The target was a PUB domain-containing protein from Phytophthora kernoviae, possibly a single domain of it, with this sequence: MEWLKKKKDEAKQAAAKISNKRTAFRGDGNDPPRAISAAETLIKMLGNVVKNPQEEKFRKIRLSNAAIQSKLVAVPGAVDILAEAGFSKLELDGEVYLMLAADVFQVERVQSAIDRTEVALIQLQHDLA

The starting binder was a nanobody (VHH) of 124 residues: QVQLQESGGGLEQAGDSLRLSCAASGLTVSRYGMGWFRQAPGKEREFVAYIFGSGGATYYTNSVKGRFTISRDNAKNTVYLQMNSLKPEDTAVYYCARRPLYLYGFTTENFDYWGQGTQVTVSS

Predicted structure:
Amino acid sequence: MEWLKKKKDEAKQAAAKISNKRTAFRGDGNDPPRAISAAETLIKMLGNVVKNPQEEKFRKIRLSNAAIQSKLVAVPGAVDILAEAGFSKLELDGEVYLMLAADVFQVERVQSAIDRTEVALIQLQHDLA
Amino acid sequence: QVQLQESGGGLEQAGDSLRLSCAASGLTVSRYGMGWFRQAPGKEREFVAYIFGSGGATYYTNSVKGRFTISRDNAKNTVYLQMNSLKPEDTAVYYCARRPLYLYGFTTENFDYWGQGTQVTVSS
Repeated sequence: MEWLKKKKDEAKQAAAKISNKRTAFRGDGNDPPRAISAAETLIKMLGNVVKNPQEEKFRKIRLSNAAIQSKLVAVPGAVDILAEAGFSKLELDGEVYLMLAADVFQVERVQSAIDRTEVALIQLQHDLA
Repeated sequence: QVQLQESGGGLEQAGDSLRLSCAASGLTVSRYGMGWFRQAPGKEREFVAYIFGSGGATYYTNSVKGRFTISRDNAKNTVYLQMNSLKPEDTAVYYCARRPLYLYGFTTENFDYWGQGTQVTVSS
């Protein structure tokens, strides 16, 4: 209990700091096709949260999932977008999850992360041309 | 009754300015992305401008960048398109549309509410 609460508080602090650095999808530090794929994945994942707010499964992401590792964890800045939306790390039974707790969930916060990601996606697509 | 209603269209000369309005009733424009599209005679409806529901970011088709400005007034439940330096190729029916929160992209399929349109005609 205390460890989990501490981890939630630390994730909230980290999310606040990281949101000011969320331009990582753009520029020289990222491979544009991989960053484009990450942005599209994030928009779809976060879109499911907004479209189906009663569905708990869209607010829980298992980090060991191979697709999550390759599409998001491996792409600098991608997981930070989930943190901006309110997701935080939770270790449960040896697995690490990104969780959007019901008492943290705000549709406006999730939609703002979607919009920022779409702006970044547009810029990345222009850089590829 | 759910309605988007465009107004402000008319006949202009090349180089003129014109402001279109899109008033919403029965639905809100705040927090939603809103777009302007246009359809010239014999052509398909094409994207013109978009304003995001959060953060105030905007996006324009290349042919109108620097000339057109999309804006919103949430208190009036209204979206605007300021059109400066009009060209004859801007002649079209202009449509206002709202995009659902979870969708992305600027094709007509991504928008679920549409106005009836307002005619803009630009002569040489």

The site lay on the target's helices, across one stretch from Ile43 to Lys51 and another from Val107 to His126. It mixed nonpolar side chains such as Val50, Val119 and Ile122 with the acidic Glu108, Asp115 and Glu118. The nanobody reached it with all three of its binding loops, CDR1, CDR2 and CDR3. Residues are numbered sequentially along each chain, without an antibody numbering scheme.

All structures and binding outcomes here were computed, and none was measured. Each step made one mutation in the parent, meaning the best design up to that point.

Changing binder Phe52 to Leu sharply reduced predicted affinity. In the parent, this CDR2 ring lay against target Asp115, Glu118 and Val119. With leucine, the nanobody could not be placed reliably on the target, so there were no new contacts to read. A smaller, branched side chain may have been unable to cover the same patch of helix. Phe52 stayed.

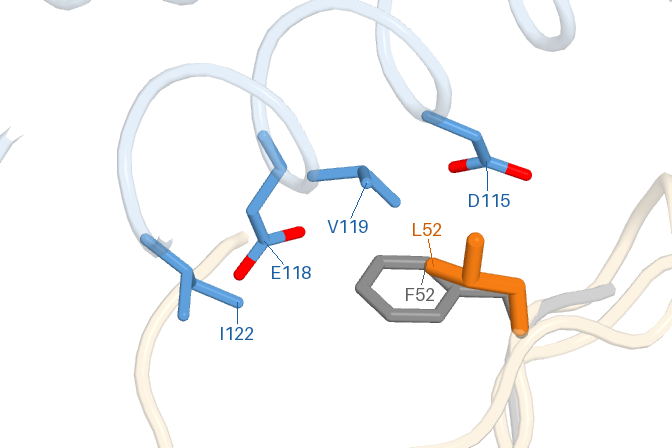
Binder Phe52 to Leu, with the variant laid onto the parent's pose, showing the old side chain in gray, the new one in orange, and target Asp115, Glu118, Val119 and Ile122 in blue. Only one of the repeated predictions is pictured each time, with dashes for its possible hydrogen bonds; a bond that most other predictions lack is treated as absent in the text.

The next mutation modeled was Tyr59 to Leu, also in CDR2, and it appeared to leave binding about the same. Both side chains touched target Ile122, which suggested that either kind of nonpolar surface would serve. Elsewhere, binder Phe106 gained contact with target Glu118, while binder Tyr104 lost target Leu121. The parent was kept.

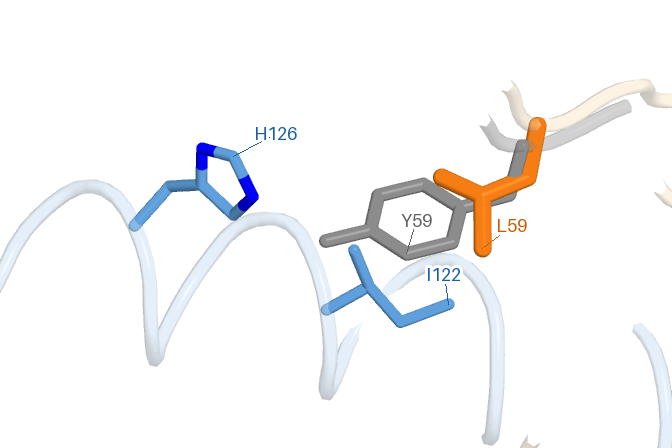
Binder Tyr59 to Leu, beside target Ile122 and His126.

For the Tyr102 to Phe variant, in CDR3, predicted affinity fell relative to the parent. The ring rested on target Gly47 and Lys51 both before and after, so the contacts did not explain the loss. The missing hydroxyl may have suited the polar surroundings of the lysine, and the tyrosine was retained.

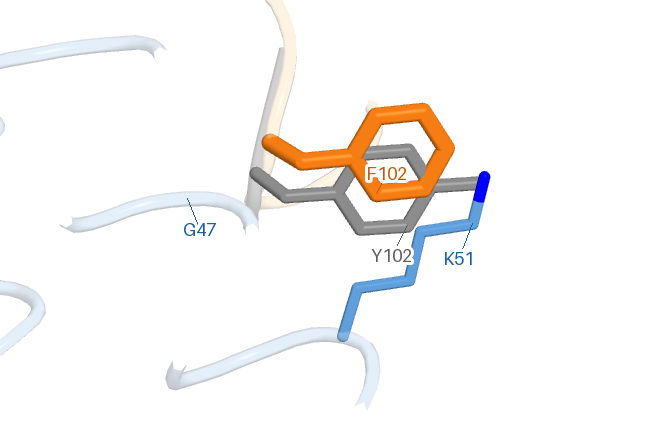
Binder Tyr102 to Phe, with target Gly47 and Lys51.

After the CDR1 mutation Arg31 to Ser, the modeled interface was plausibly as stable as before. Arginine had leaned on target Glu108 and formed a salt bridge with it, whereas serine made no lasting contact. Binder Tyr102 also picked up target Val50. Salt bridges can contribute little when water competes for both charges, which may have been the case here. The mutation was not carried forward.

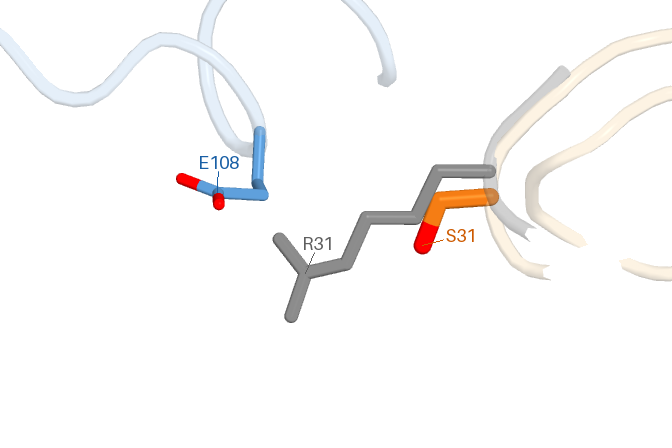
Binder Arg31 to Ser, with target Glu108.

Arg31 to Asn was worth a look, because it scarcely moved predicted binding. Asparagine likewise gave up the salt bridge to target Glu108 and found no steady partner. This time nothing was gained elsewhere, strengthening the inference that the charge pair was dispensable. The parent remained unchanged.

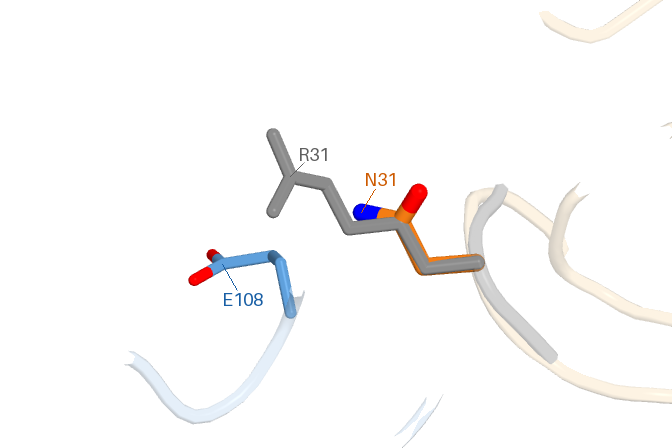
Binder Arg31 to Asn, with target Glu108.

Incorporating Arg99 to Lys in CDR3 greatly reduced predicted affinity. The arginine had formed a salt bridge with target Glu118, and the lysine variant yielded no dependable binding arrangement. Positive charge alone was apparently insufficient. Arginine reaches farther, and its flat guanidinium group can donate hydrogen bonds in a geometry that lysine cannot copy, which may have mattered here. Arg99 was kept.

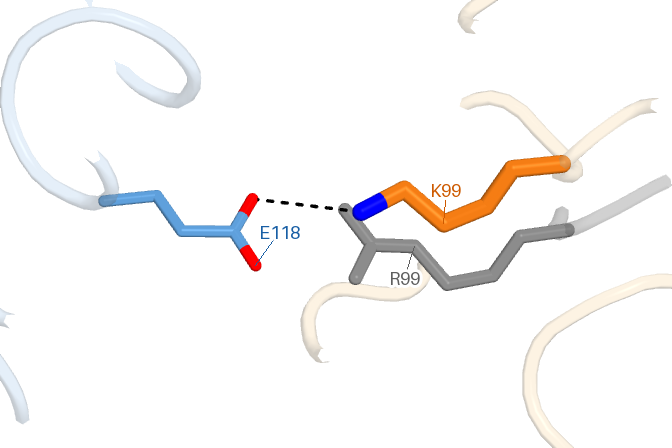
Binder Arg99 to Lys, with target Glu118.

The following step modeled Tyr104 to Gln in CDR3, which appeared to leave binding largely unaffected. Tyrosine had touched target Ile43, Glu118 and Leu121, and glutamine held on to Ile43 and Glu118. Binder Tyr102 also lost contact with target Gly47. An aromatic ring thus seemed unnecessary at position 104, but with no improvement the parent stood.

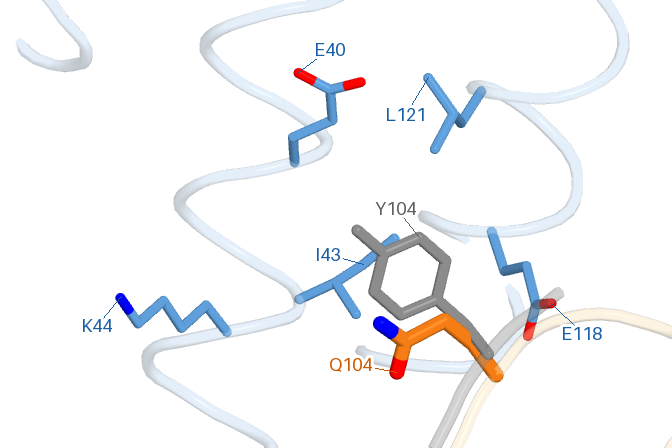
Binder Tyr104 to Gln, among target Glu40, Ile43, Lys44, Glu118 and Leu121.

With binder Phe52 changed to Met, computed affinity dropped below the parent's. Methionine still met target Asp115 and Glu118 but no longer reached Val119, and binder Ser54 lost its contact with target Ser112. A long, flexible side chain seemed to replace only part of the ring's surface. The mutation was set aside.

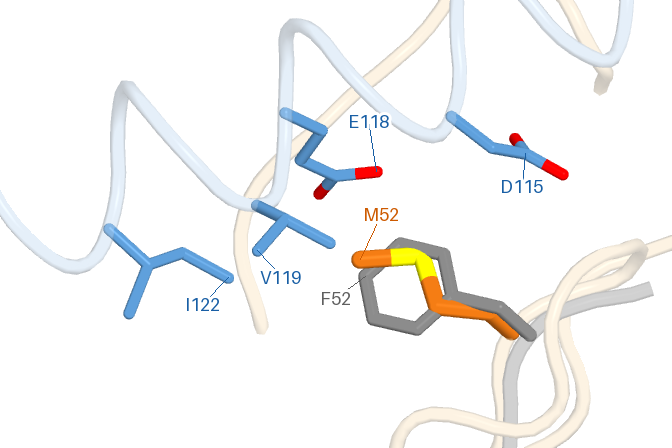
Binder Phe52 to Met, facing target Asp115, Glu118, Val119 and Ile122.

The modeled interface after binder Tyr104 to Ile was plausibly more stable, and this variant became the parent. Isoleucine kept the contacts with target Ile43 and Glu118 and let go of Leu121. Nearby, binder Tyr102 gained contact with target Val50 and a backbone hydrogen bond to target Gln111. Glutamine at 104 had touched the same residues as isoleucine without benefit, so the gain may have come from a compact, nonpolar fit against Ile43, from a better seating of the loop, or from both.

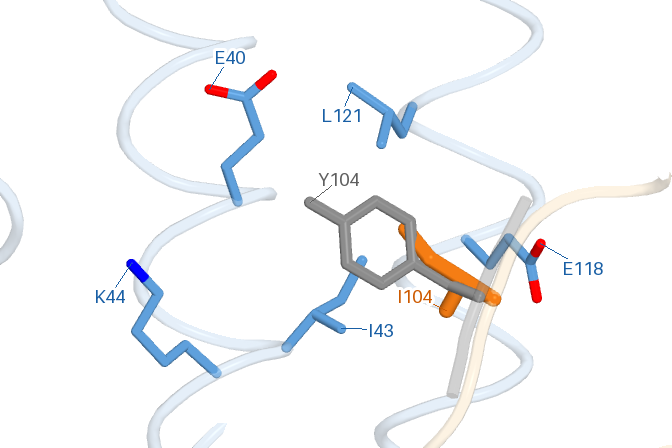
Binder Tyr104 to Ile, among target Glu40, Ile43, Lys44, Glu118 and Leu121.

Phe52 to Ala, made in the new parent, deserved attention because it severely impaired predicted binding. Only a methyl group remained where the ring had covered target Asp115, Glu118 and Val119, and no trustworthy complex emerged. Together with leucine and methionine, this suggested that the position needed a broad side chain. The Ile104 parent was kept.

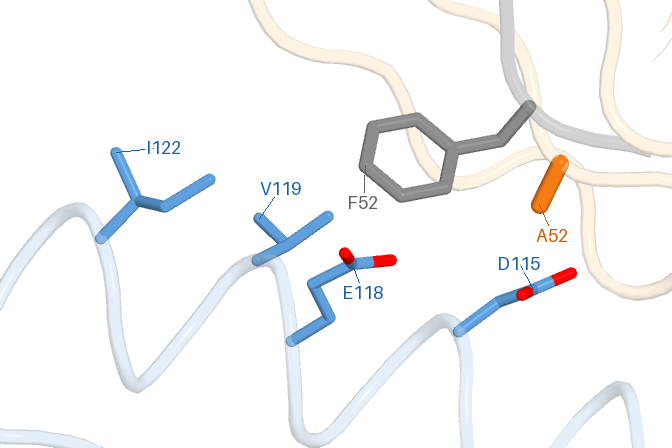
Binder Phe52 to Ala, with target Asp115, Glu118, Val119 and Ile122.

Introducing Leu101 to Asp in CDR3 cut predicted affinity steeply. Leucine had sat against target Val50 and Gln111, linking the two stretches of the site, while aspartate touched only Gln111. The likely costs were the lost nonpolar contact and the removal of water from a charged group, on a target face that was already acidic. Leu101 stayed.

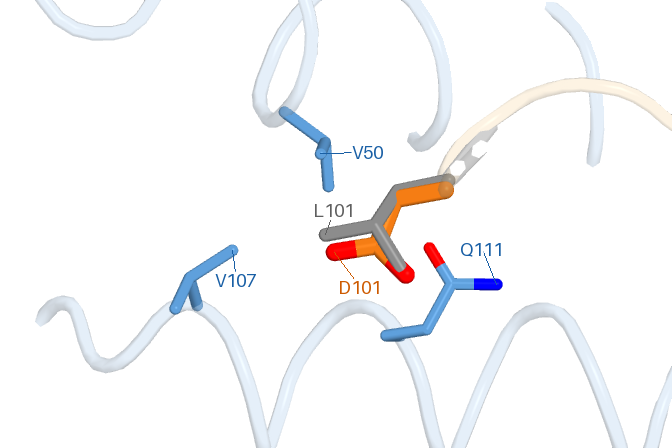
Binder Leu101 to Asp, near target Val50, Val107 and Gln111.

Modeled next was Ser54 to Tyr in CDR2, and it appeared to impair binding. Serine had touched target Ser112 and made both side-chain and backbone hydrogen bonds to target Asp115. Tyrosine spread over target Glu108, Gln111 and Ser112 and kept the backbone bond, but lost the side-chain one. The added surface apparently failed to make up for a small, well-placed hydroxyl, and serine was retained.

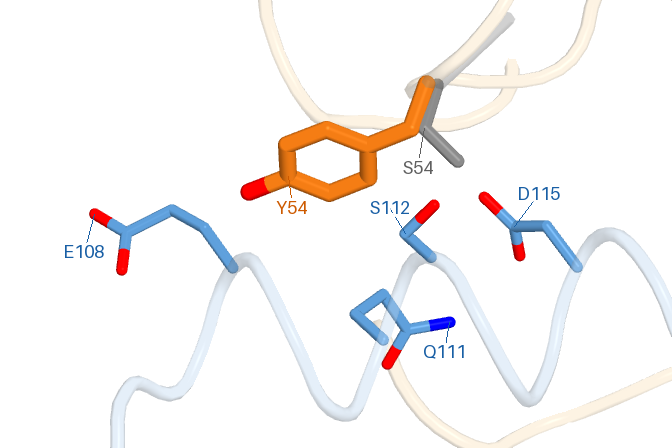
Binder Ser54 to Tyr, with target Glu108, Gln111, Ser112 and Asp115.

For the binder's Arg31 to Lys variant, predicted affinity stayed about level with the parent's. Lysine preserved both the contact and the salt bridge with target Glu108. The same exchange had been very costly at binder position 99, a reminder that whether a mutation is conservative depends on where it sits. The parent kept Arg31.

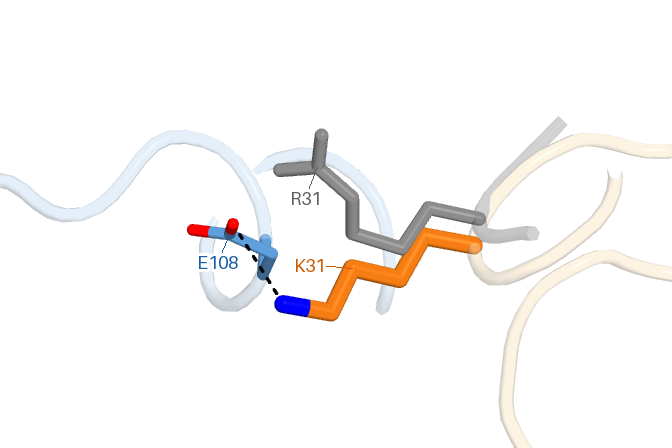
Binder Arg31 to Lys, with target Glu108.

After binder Phe52 to Ile, the interface was predicted to be far less stable. In place of the ring's contacts with target Asp115, Glu118 and Val119, there was no convincing placement of the nanobody at all. Isoleucine is strongly hydrophobic, so the shortfall probably lay in its size and branched shape, as with leucine. The mutation was dropped.

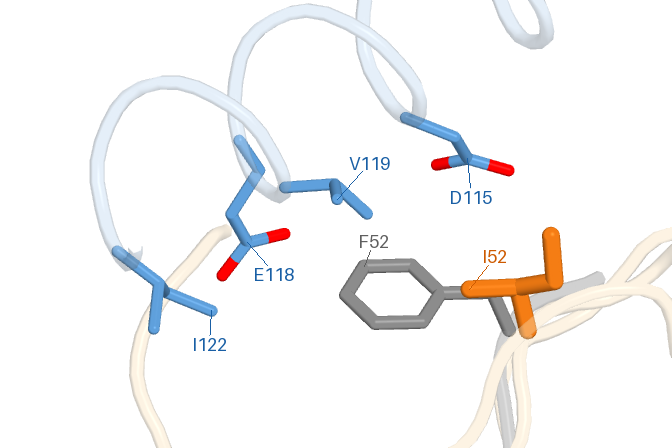
Binder Phe52 to Ile, with the variant laid onto the parent's pose beside target Asp115, Glu118, Val119 and Ile122.

Binder Leu101 to Ala merited a look, because it weakened predicted binding greatly. Alanine only grazed target Val50 and Gln111, where leucine had made full contact, and binder Tyr102 lost its backbone hydrogen bond to Gln111. Since alanine carries no charge, the aspartate result could not be blamed on charge alone. Leucine's nonpolar bulk seemed to fill this spot and steady its neighbor, and it was kept.

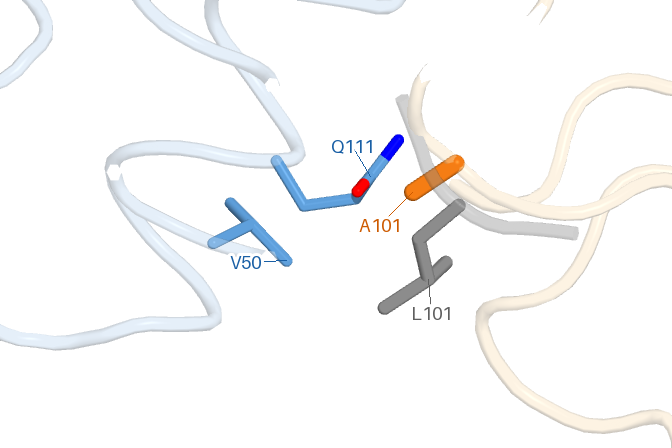
Binder Leu101 to Ala, with the parent laid onto the variant's pose beside target Val50 and Gln111.

Incorporating Ser54 to Leu into the binder reduced predicted affinity. Leucine touched target Glu108 and Ser112 but made neither of serine's hydrogen bonds to target Asp115. Both larger replacements had now traded hydrogen bonding for wider contact and fared worse, pointing to a preference for a small donor beside that aspartate. Ser54 remained.

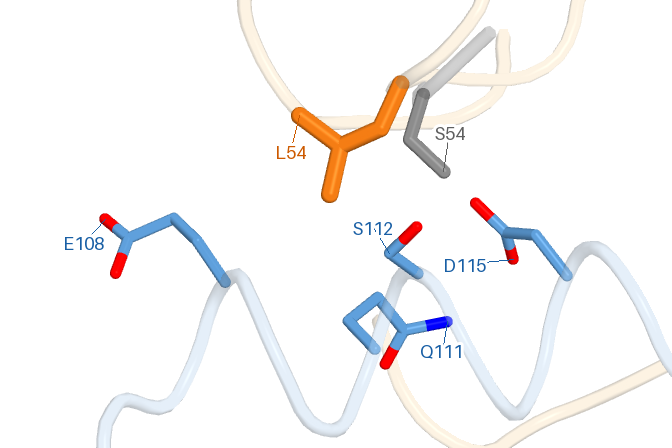
Binder Ser54 to Leu, with target Glu108, Gln111, Ser112 and Asp115.

The next mutation modeled was binder Phe52 to Trp, and it appeared to enhance binding. Tryptophan kept the contacts with target Asp115, Glu118 and Val119, extended to Ile122 and formed a hydrogen bond to Glu118, although binder Ser54 lost its backbone bond to Asp115. The indole offers a broader flat face than phenylalanine, along with an NH that can pair with a carboxylate. That combination plausibly suited a patch that was part nonpolar and part acidic. The mutation was carried forward.

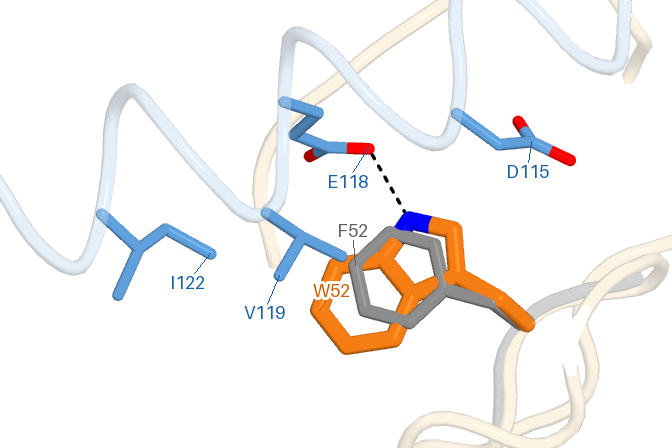
Binder Phe52 to Trp, with the parent laid onto the variant's pose beside target Asp115, Glu118, Val119 and Ile122.

The best design overall combined Tyr104 to Ile with Phe52 to Trp. Its interface was modeled with confidence, and it was predicted to bind far better than the starting nanobody. Its sequence was: QVQLQESGGGLEQAGDSLRLSCAASGLTVSRYGMGWFRQAPGKEREFVAYIWGSGGATYYTNSVKGRFTISRDNAKNTVYLQMNSLKPEDTAVYYCARRPLYLIGFTTENFDYWGQGTQVTVSS

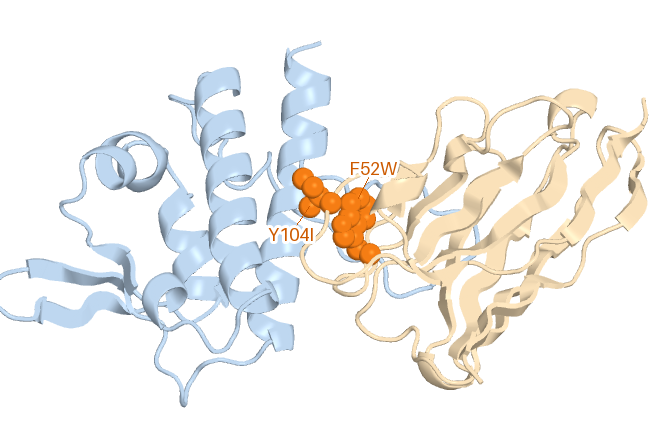
The whole final complex, with the target in pale blue, the binder in pale orange, and the changed binder side chains Trp52 and Ile104 as orange spheres.

Against this target, the predictions favored a binder anchored by positions 52, 99 and 101. Position 52 needed a large aromatic ring, with tryptophan the best of those tried, lying along the target helix from Asp115 to Ile122. Position 99 needed arginine to pair with target Glu118, which also took hydrogen bonds from binder Trp52 and the backbone of binder Gly105. Position 101 needed the nonpolar bulk of leucine against target Val50 and Gln111.

Around those anchors, the predictions preferred serine at binder position 54 to bond with target Asp115, tyrosine at 102 over target Gly47, Val50 and Lys51, and isoleucine at 104 against target Ile43. Binder position 31 tolerated serine, asparagine or lysine, and 59 accepted leucine. Binder Gly105 and Phe106 touched the target but were never varied.

The changes to avoid, by these predictions, were smaller nonaromatic residues at 52, lysine at 99, a short or acidic side chain at 101, bulky residues at 54 and removal of the hydroxyl at 102.